# Changing a minibinder against alkyl hydroperoxide reductase

The target is an alkyl hydroperoxide reductase from Actinomycetota, a type of enzyme that detoxifies peroxides. The site combines a proline- and glycine-containing loop, neighbouring helices bearing charged side chains, and the N-terminal tail.

Target sequence: MSDDASLPADLPVPEDDGGAAHLPGTTLPSVELRGTGGGTVRLDALGPGRTVLYVYPLTSRPGTELPEGWDAFPGARGCTPEACGFRDHHGELLAAGAARVFGLSSQDTDYQREVVERLHLPFEMLSDPALSLAEAGAEDGDGGLALPTFDIGGMTLYRRLTLIVRDGAVEHVFYPVFPPDEHADEVLAWLRRNPV

Starting binder, 86 residues in four helices: SEEEAEELRKELLELLKEFLKKKGVSEKLAEKLYDKFKDYIYNMSDKNFFKFVKKIANFYFGVDKLDDLDDEQKMTFIELAESEMY

A model of the two together, with the target as the first chain:
Amino acid sequence: MSDDASLPADLPVPEDDGGAAHLPGTTLPSVELRGTGGGTVRLDALGPGRTVLYVYPLTSRPGTELPEGWDAFPGARGCTPEACGFRDHHGELLAAGAARVFGLSSQDTDYQREVVERLHLPFEMLSDPALSLAEAGAEDGDGGLALPTFDIGGMTLYRRLTLIVRDGAVEHVFYPVFPPDEHADEVLAWLRRNPV
Amino acid sequence: SEEEAEELRKELLELLKEFLKKKGVSEKLAEKLYDKFKDYIYNMSDKNFFKFVKKIANFYFGVDKLDDLDDEQKMTFIELAESEMY
């Protein structure tokens, strides 16, 4: 899979705009999000061990139209290959010390459930339609994480990044993420190099 | 072979046309999606294209070749294959 170029070679590469530089060490907020598994997940109570939380802009559905300019916007395209990468490496990620994997976007849960079912994803997607995590952090944990976003087609979407969360705080940040189809390998390599 | 890869690429394009027709997408959108997928599969080497097809067939259906799928399964196959480029 990873030795296969599944995305066009000429996709625009996102630059590091510093939008995630504040995240290492940040305490996760008391935000509760619906998950595709049928309940909710509190980000300040993810449980013991490491959580891999990958944030993505928008997974398209086959046969549908994407926002104008999507292919030319750095970092926007590639949500399906990214999800499939985490699926294909899921067992390896767990063996390397991840207690759980979540995907996260602003798409609603019904939309995300179709993606989980179609792609046979072995992990949940978390839904943040209010963009709660884009809001500034607060000392009492009531705010968000100031996650970076972009505007396209009248929508505001999260930029692609991945958090390793441990003991209620951000342990590591992958940002920018590119190429998205190799990202799960990148996370796996990090976990193997940084055992707990 | 080059001939086998070309035949398989053509078959996937025919399946995509059928899928898009069944989805009821506009002619304009169908042309756009067809052209994008065509570029996607023709930009692969023949070796990588065979790997691409085999991986989808194997992971989702437990078979090695597209020809091992029935017509309904082929529609699901092409839906999954198209989604790989997004």

All structures and binding effects here are predictions from computed interfaces, not measurements. Each variant is built on, and compared with, the best design so far, the incumbent.

## V25A

Binder Val25 sits in a loop and only grazes target Gly63. Against the target, V25A is predicted to make for a worse binder. The variant has no reliably modelled placement, and such a marginal contact does not explain why. The starting design stays.

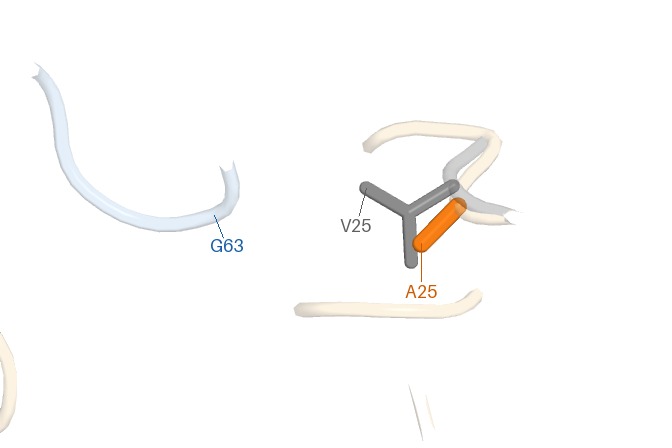
V25A near target Gly63, with the old side chain gray, the new one orange and target residues blue. Throughout, dashed lines are the polar contacts of just the one model drawn; the text counts only contacts that most of the models share.

## E79A, S83D and E84Y

All three positions are in binder helix 4. Glu79 lies against target Pro62 and Arg118, close to the like charge of Glu114. Ser83 touches target Pro62 and hydrogen-bonds through backbone to Thr80, while Glu84 only brushes the surface. Carrying these changes, the binder is predicted to be far stronger than the incumbent.

Ala79 keeps target Pro62 and sheds the repulsion. Asp83 hydrogen-bonds to target Thr80 and forms a salt bridge with Arg118. Tyr84 rests on target Cys84 and hydrogen-bonds to Arg87. Each could help, but the credit cannot be divided. All three are carried forward.

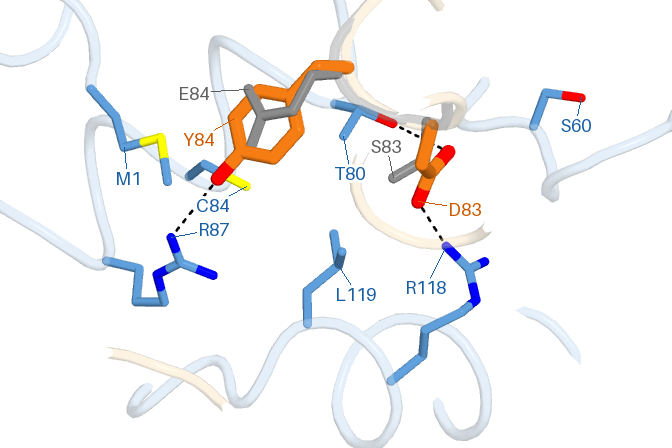
S83D and E84Y with target Thr80, Cys84, Arg87 and Arg118.

## I56L

Ile56, in binder helix 3, has no lasting target contact. The model gives I56L impaired binding. Leucine makes no lasting contact either, but binder Tyr84 loses its hydrogen bond to target Arg87 as other contacts form. Moving the side chain's branch point may disturb the binder's own packing. Ile56 stays.

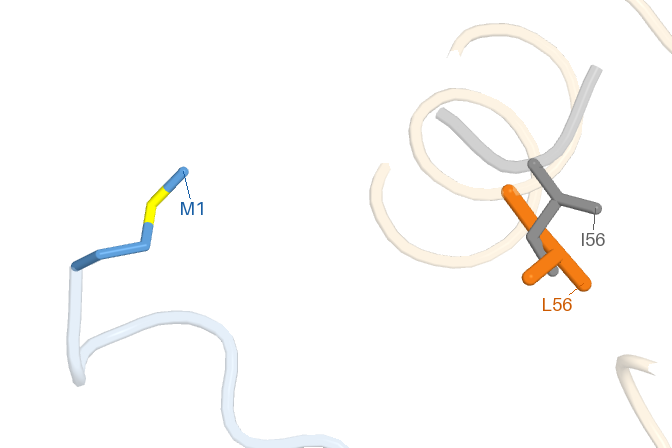
I56L with target Met1.

## Y86V

The binder's C-terminal Tyr86 lies against target Ser60 and Leu66 and hydrogen-bonds to the backbone of Thr64, while its main chain pairs with Gly78 and Cys79. Y86V is expected to make for a worse binder.

Valine keeps the packing and main-chain pairing but cannot bond to target Thr64, and binder Tyr84 loses its bond to target Arg87. A side chain with reach and a polar tip seems preferable, and the change is dropped.

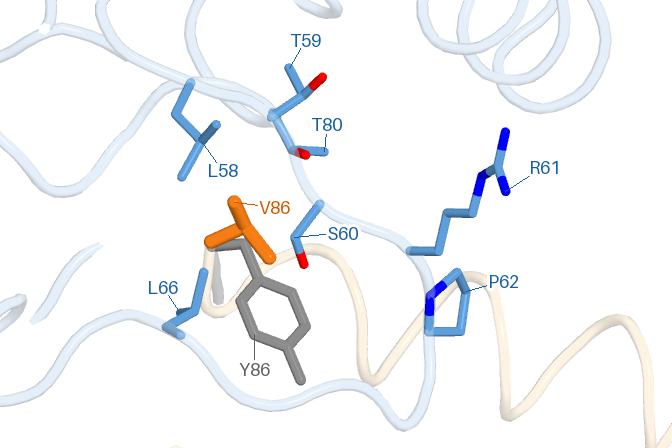
Y86V with target Thr59, Ser60, Leu66 and Thr80.

## Y60F

Tyr60, in binder helix 3, hydrogen-bonds to target Arg87 and leans on Leu119 and His120. Carrying Y60F, the binder is probably weaker than the incumbent.

Phenylalanine keeps only target Leu119, and binder Tyr84 also lets go of target Arg87. The hydroxyl likely both bonds to the arginine and holds the ring in place, so tyrosine stays.

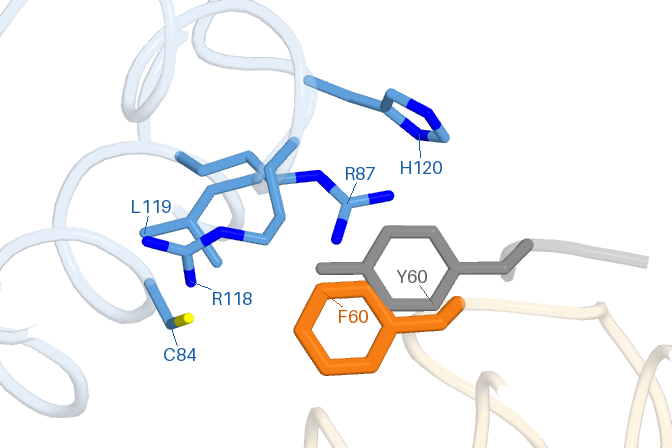
Y60F with target Arg87, Leu119 and His120.

## M44A, F59D and Y60Q

Binder Met44, in a loop, skims target Ala5 and Ser6. In helix 3, Phe59 covers target Arg87 and His120, beside Tyr60 and its contacts with Arg87, Leu119 and His120. The prediction for this trio is severely impaired binding.

Ala44 touches target Leu7, and Gln60 bonds to the backbone of target Arg118. Asp59 gains a salt bridge with target Arg87 but sits near the like charge of Asp88. Losing both aromatic rings is a plausible cause, though no single change can be blamed. None is kept.

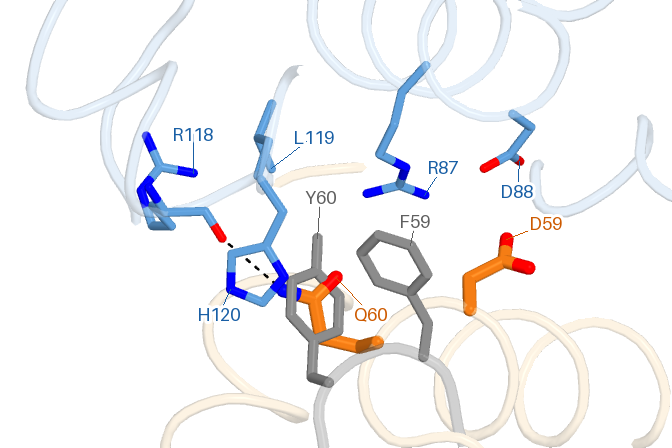
F59D and Y60Q with target Arg87, Asp88, Arg118, Leu119 and His120.

## N43K, E82Q and D83A

Asn43, in binder helix 2, makes no persistent contact. Binder Glu82 hydrogen-bonds to the backbone of target Gly63, and Asp83 engages target Pro62, Thr80 and Arg118. Together, these changes make for a much worse predicted binder.

Lys43 hardly reaches the target, and Gln82 preserves the backbone bond. Ala83 keeps only target Pro62, giving up the hydrogen bond and salt bridge. That is the most visible loss, although the others may contribute. The incumbent stands.

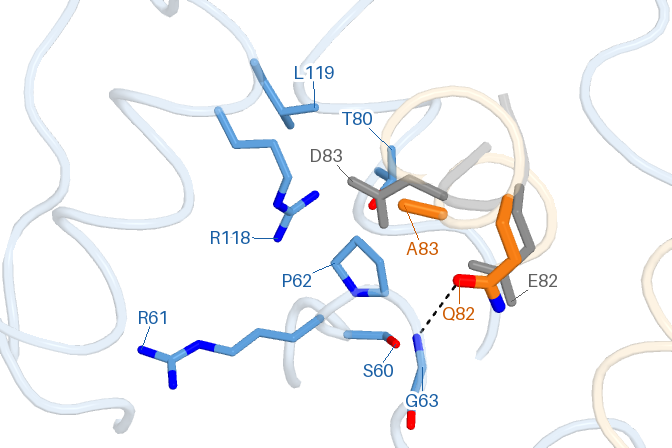
E82Q and D83A with target Pro62, Gly63, Thr80 and Arg118.

## K23F, N48H and E82V

Lys23, in binder helix 1, rests on target Gly63, whose backbone also bonds to binder Glu82. Asn48, in helix 3, touches target Asp4. With these changes, the binder is expected to be far weaker than the incumbent.

No dependable complex emerges, so the new contacts are unknown. Putting hydrophobic side chains beside the loop's polar backbone may be costly. The variant is discarded.

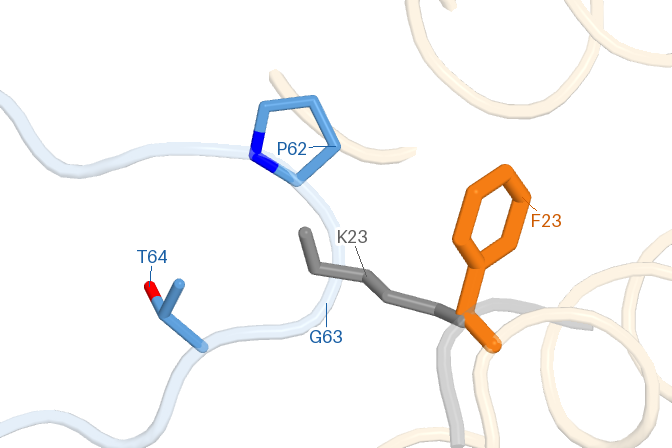
K23F, laid onto the earlier design's pose, with target Pro62, Gly63 and Thr64.

## A79M

Ala79, in binder helix 4, touches target Pro62. The model gives A79M essentially unaltered binding. Methionine also reaches target Arg118, while binder Tyr40 loses a bond to the backbone of target Ser6. Extra bulk appears tolerated without paying off, so alanine stays.

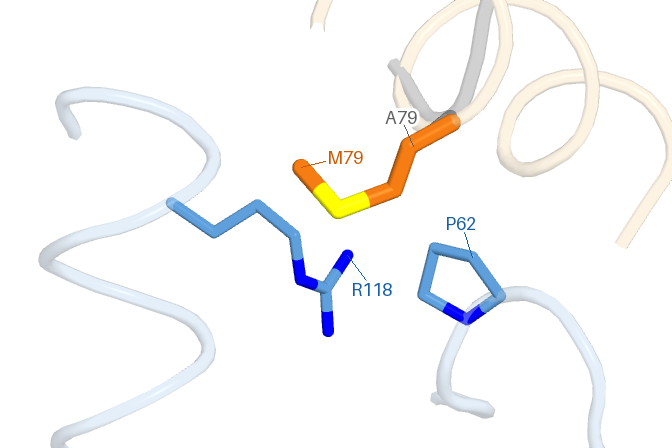
A79M with target Pro62 and Arg118.

## Y84H

Binder Tyr84 rests on target Cys84 and hydrogen-bonds to Arg87. Against the target, Y84H is predicted to make for a much worse binder.

Histidine makes only glancing contacts, and binder Tyr86 loses its bond to target Thr64. The smaller ring probably cannot both cover the cysteine and reach the arginine. Tyrosine is retained.

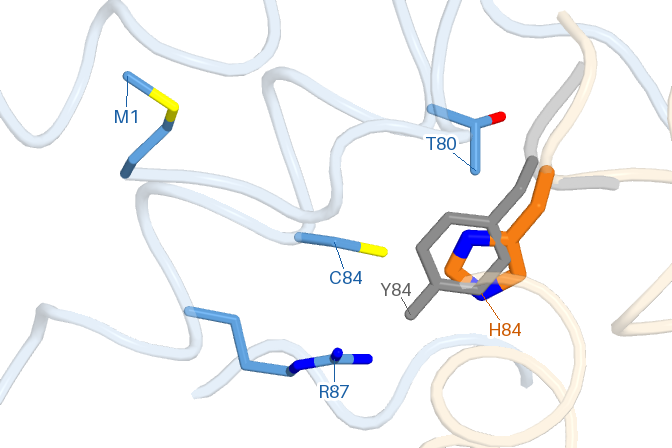
Y84H with target Thr80, Cys84 and Arg87.

## Y86R

Binder Tyr86 still lies against target Ser60 and Leu66, with bonds to the backbone of Thr64, Gly78 and Cys79. Carrying Y86R, the binder is probably stronger than the incumbent.

Arginine keeps target Leu66 and the Gly78 pairing, and hydrogen-bonds to Ser60 and the backbone of Arg61 and Thr64. Elsewhere, binder Lys51 gains a salt bridge to target Asp4, and binder Glu82 loses its bond to target Gly63. A guanidinium group, rich in donors, likely suits the loop's carbonyls, which valine could not serve. This variant becomes the incumbent.

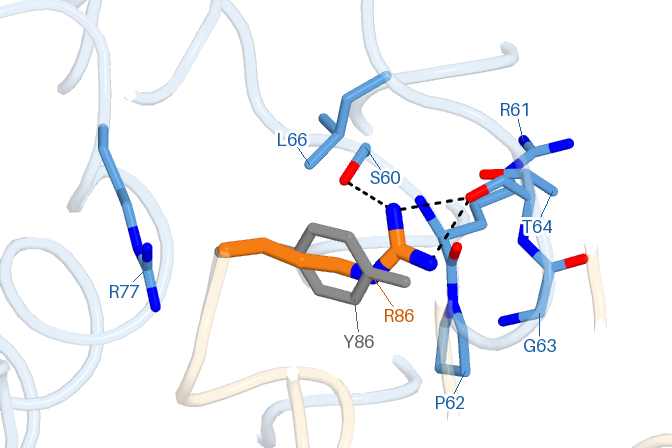
Y86R with target Ser60, Arg61, Thr64 and Leu66.

## F59M

Phe59, in binder helix 3, covers target Arg87 and His120. The computed result for F59M is severely impaired binding.

Methionine touches target Cys84 and Arg87 but leaves His120, and binder Tyr60 loses a bond to the backbone of target Leu119. A flat ring probably fits against arginine and histidine better than a flexible chain does. Phe59 stays.

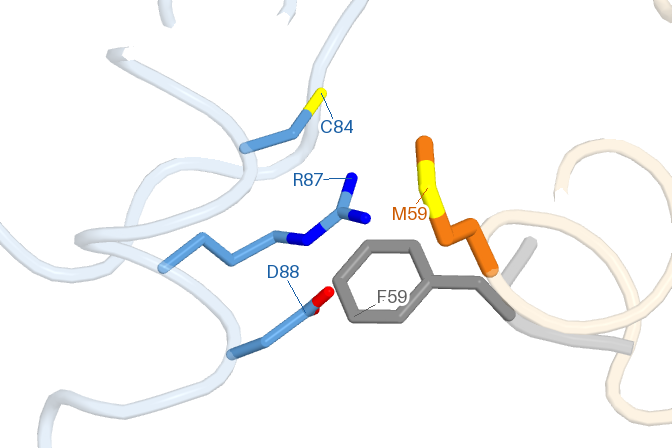
F59M, with the old binder laid onto the new pose, beside target Cys84, Arg87 and Asp88.

## E82N

In this incumbent, binder Glu82 only brushes target Pro62 and Gly63. E82N makes for a much worse binder in the prediction.

The shorter asparagine has no stable contact, and binder Lys23, Lys51 and Tyr60 each lose an interaction. Glutamate may help position the binder, possibly through its charge, but its direct contacts do not explain so large an effect. The change is dropped.

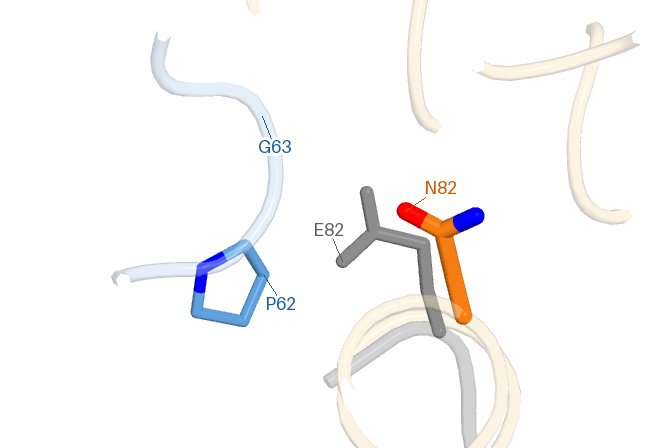
E82N with target Pro62 and Gly63.

## K23L, E82L and Y84F

Binder Lys23 and Glu82 both lie by target Gly63, while binder Tyr84 contacts target Cys84 and Arg87. Carrying these changes, the binder is expected to be far weaker than the incumbent.

The model cannot place it with confidence. All three changes remove polar groups, including the hydroxyl available to target Arg87, but their effects cannot be separated. None is carried forward.

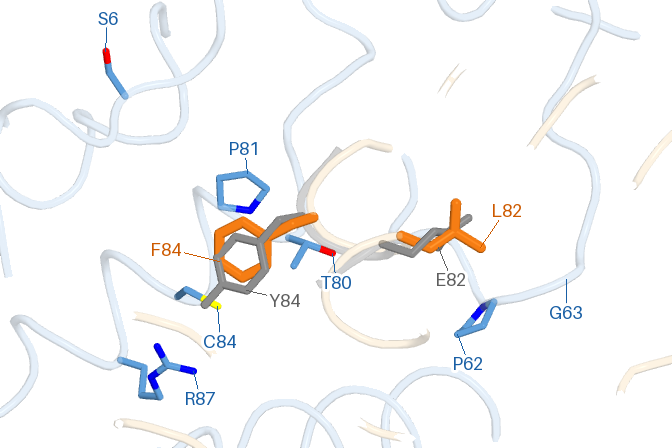
E82L and Y84F with target Pro62, Gly63, Cys84 and Arg87.

## D83E

Asp83, in binder helix 4, touches target Pro62, hydrogen-bonds to Thr80 and forms a salt bridge with Arg118. The model gives D83E improved binding.

Glutamate preserves all of this and also lies against target Arg118. Binder Glu82 regains its bond to target Gly63, and binder Leu29 and Lys36 pick up target Thr64 and Leu66, though the salt bridge from binder Lys51 goes. The extra methylene seems to allow a closer fit while keeping the charge. This variant takes over.

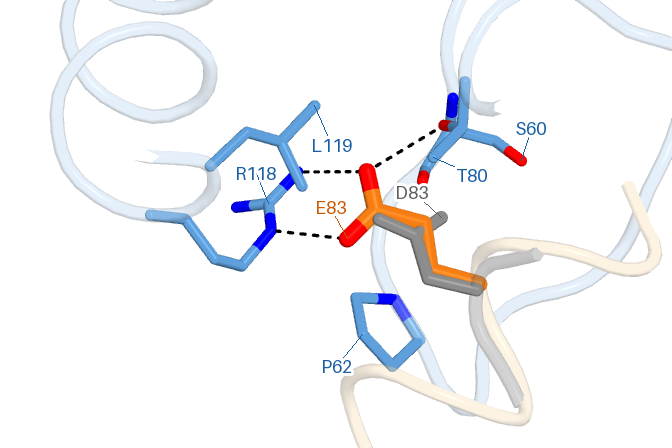
D83E with target Pro62, Thr80 and Arg118.

## N43L, E83L and R86E

Binder Asn43 has no lasting contact, Glu83 bonds to target Thr80 and Arg118, and Arg86 bonds to target Ser60 and the surrounding backbone. This set is predicted to make for a much worse binder.

No trustworthy placement is found. Leucine cannot form a salt bridge, and glutamate cannot donate hydrogen bonds to carbonyls, so either change could be responsible, and N43L cannot be cleared. The incumbent stands.

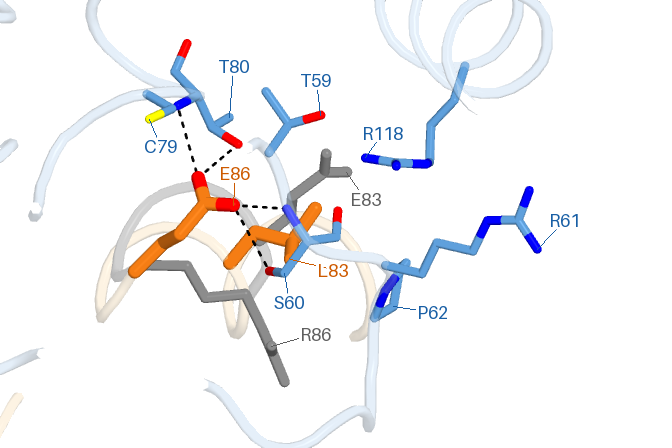
E83L and R86E with target Ser60, Arg61, Thr80 and Arg118.

## F59K

Binder Phe59 still covers target Arg87 and His120. Carrying F59K, the binder is probably weaker than the incumbent.

Lysine trades those contacts for a salt bridge with target Asp88, and binder Lys36 loses touch with target Leu66. As with aspartate and methionine, the new interaction apparently cannot replace the ring. Phenylalanine is kept.

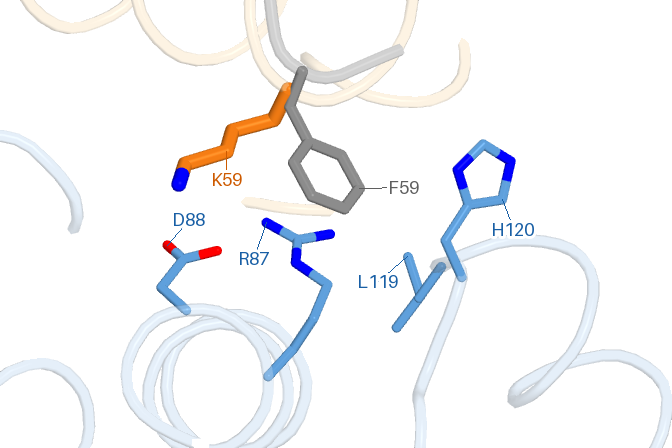
F59K with target Arg87, Asp88, Leu119 and His120.

## N48Q

Asn48, in binder helix 3, touches target Asp4. The prediction for N48Q is roughly unaltered binding. Glutamine only skims the target's first few residues, suggesting that this contact with the tail matters little. Asn48 stays.

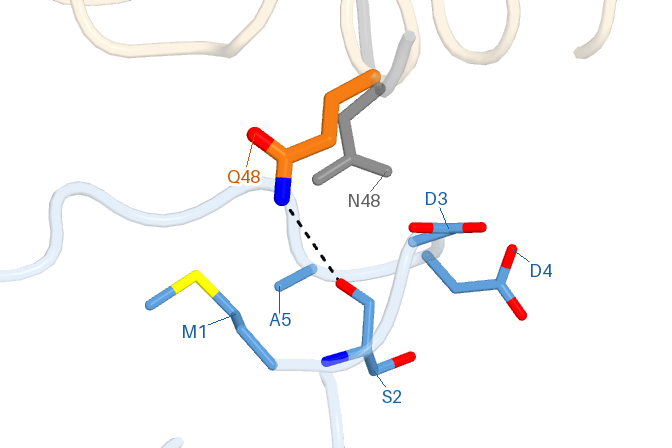
N48Q with target Met1, Ser2, Asp3, Asp4 and Ala5.

## The overall best design

The best design carries E79A, S83E (by way of aspartate), E84Y and Y86R. Its interface is modelled with confidence, and it is predicted to bind far better than the start.

Final sequence: SEEEAEELRKELLELLKEFLKKKGVSEKLAEKLYDKFKDYIYNMSDKNFFKFVKKIANFYFGVDKLDDLDDEQKMTFIALAEEYMR

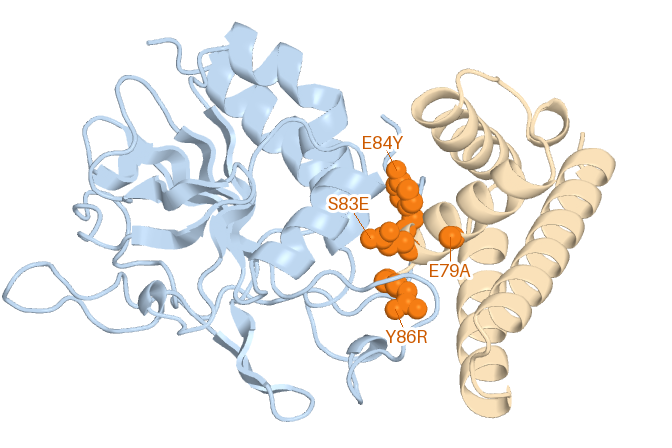
The final complex, with the target pale blue, the binder pale orange and side chains that differ from the start as orange spheres.

## What this target wants

The predictions favor a binder whose C-terminal end carries much of the interface. Position 83 needs an acid, preferably glutamate, for target Thr80 and Arg118. Position 84 suits tyrosine, spanning target Cys84 and Arg87. Position 86 does best with arginine, donating hydrogen bonds along the target loop from Ser60 to Thr64. In helix 3, they favor Phe59 and Tyr60 against target Arg87, Leu119 and His120.

Alanine or methionine serves at binder position 79, and asparagine or glutamine at 48. Val25, Ile56 and Glu82 are best left alone, although their contacts do not fully explain why. The predictions argue against trading the Phe59 ring for a salt bridge, removing the Tyr60 hydroxyl, shrinking Tyr84, or replacing several polar groups near the target loop with hydrophobic ones.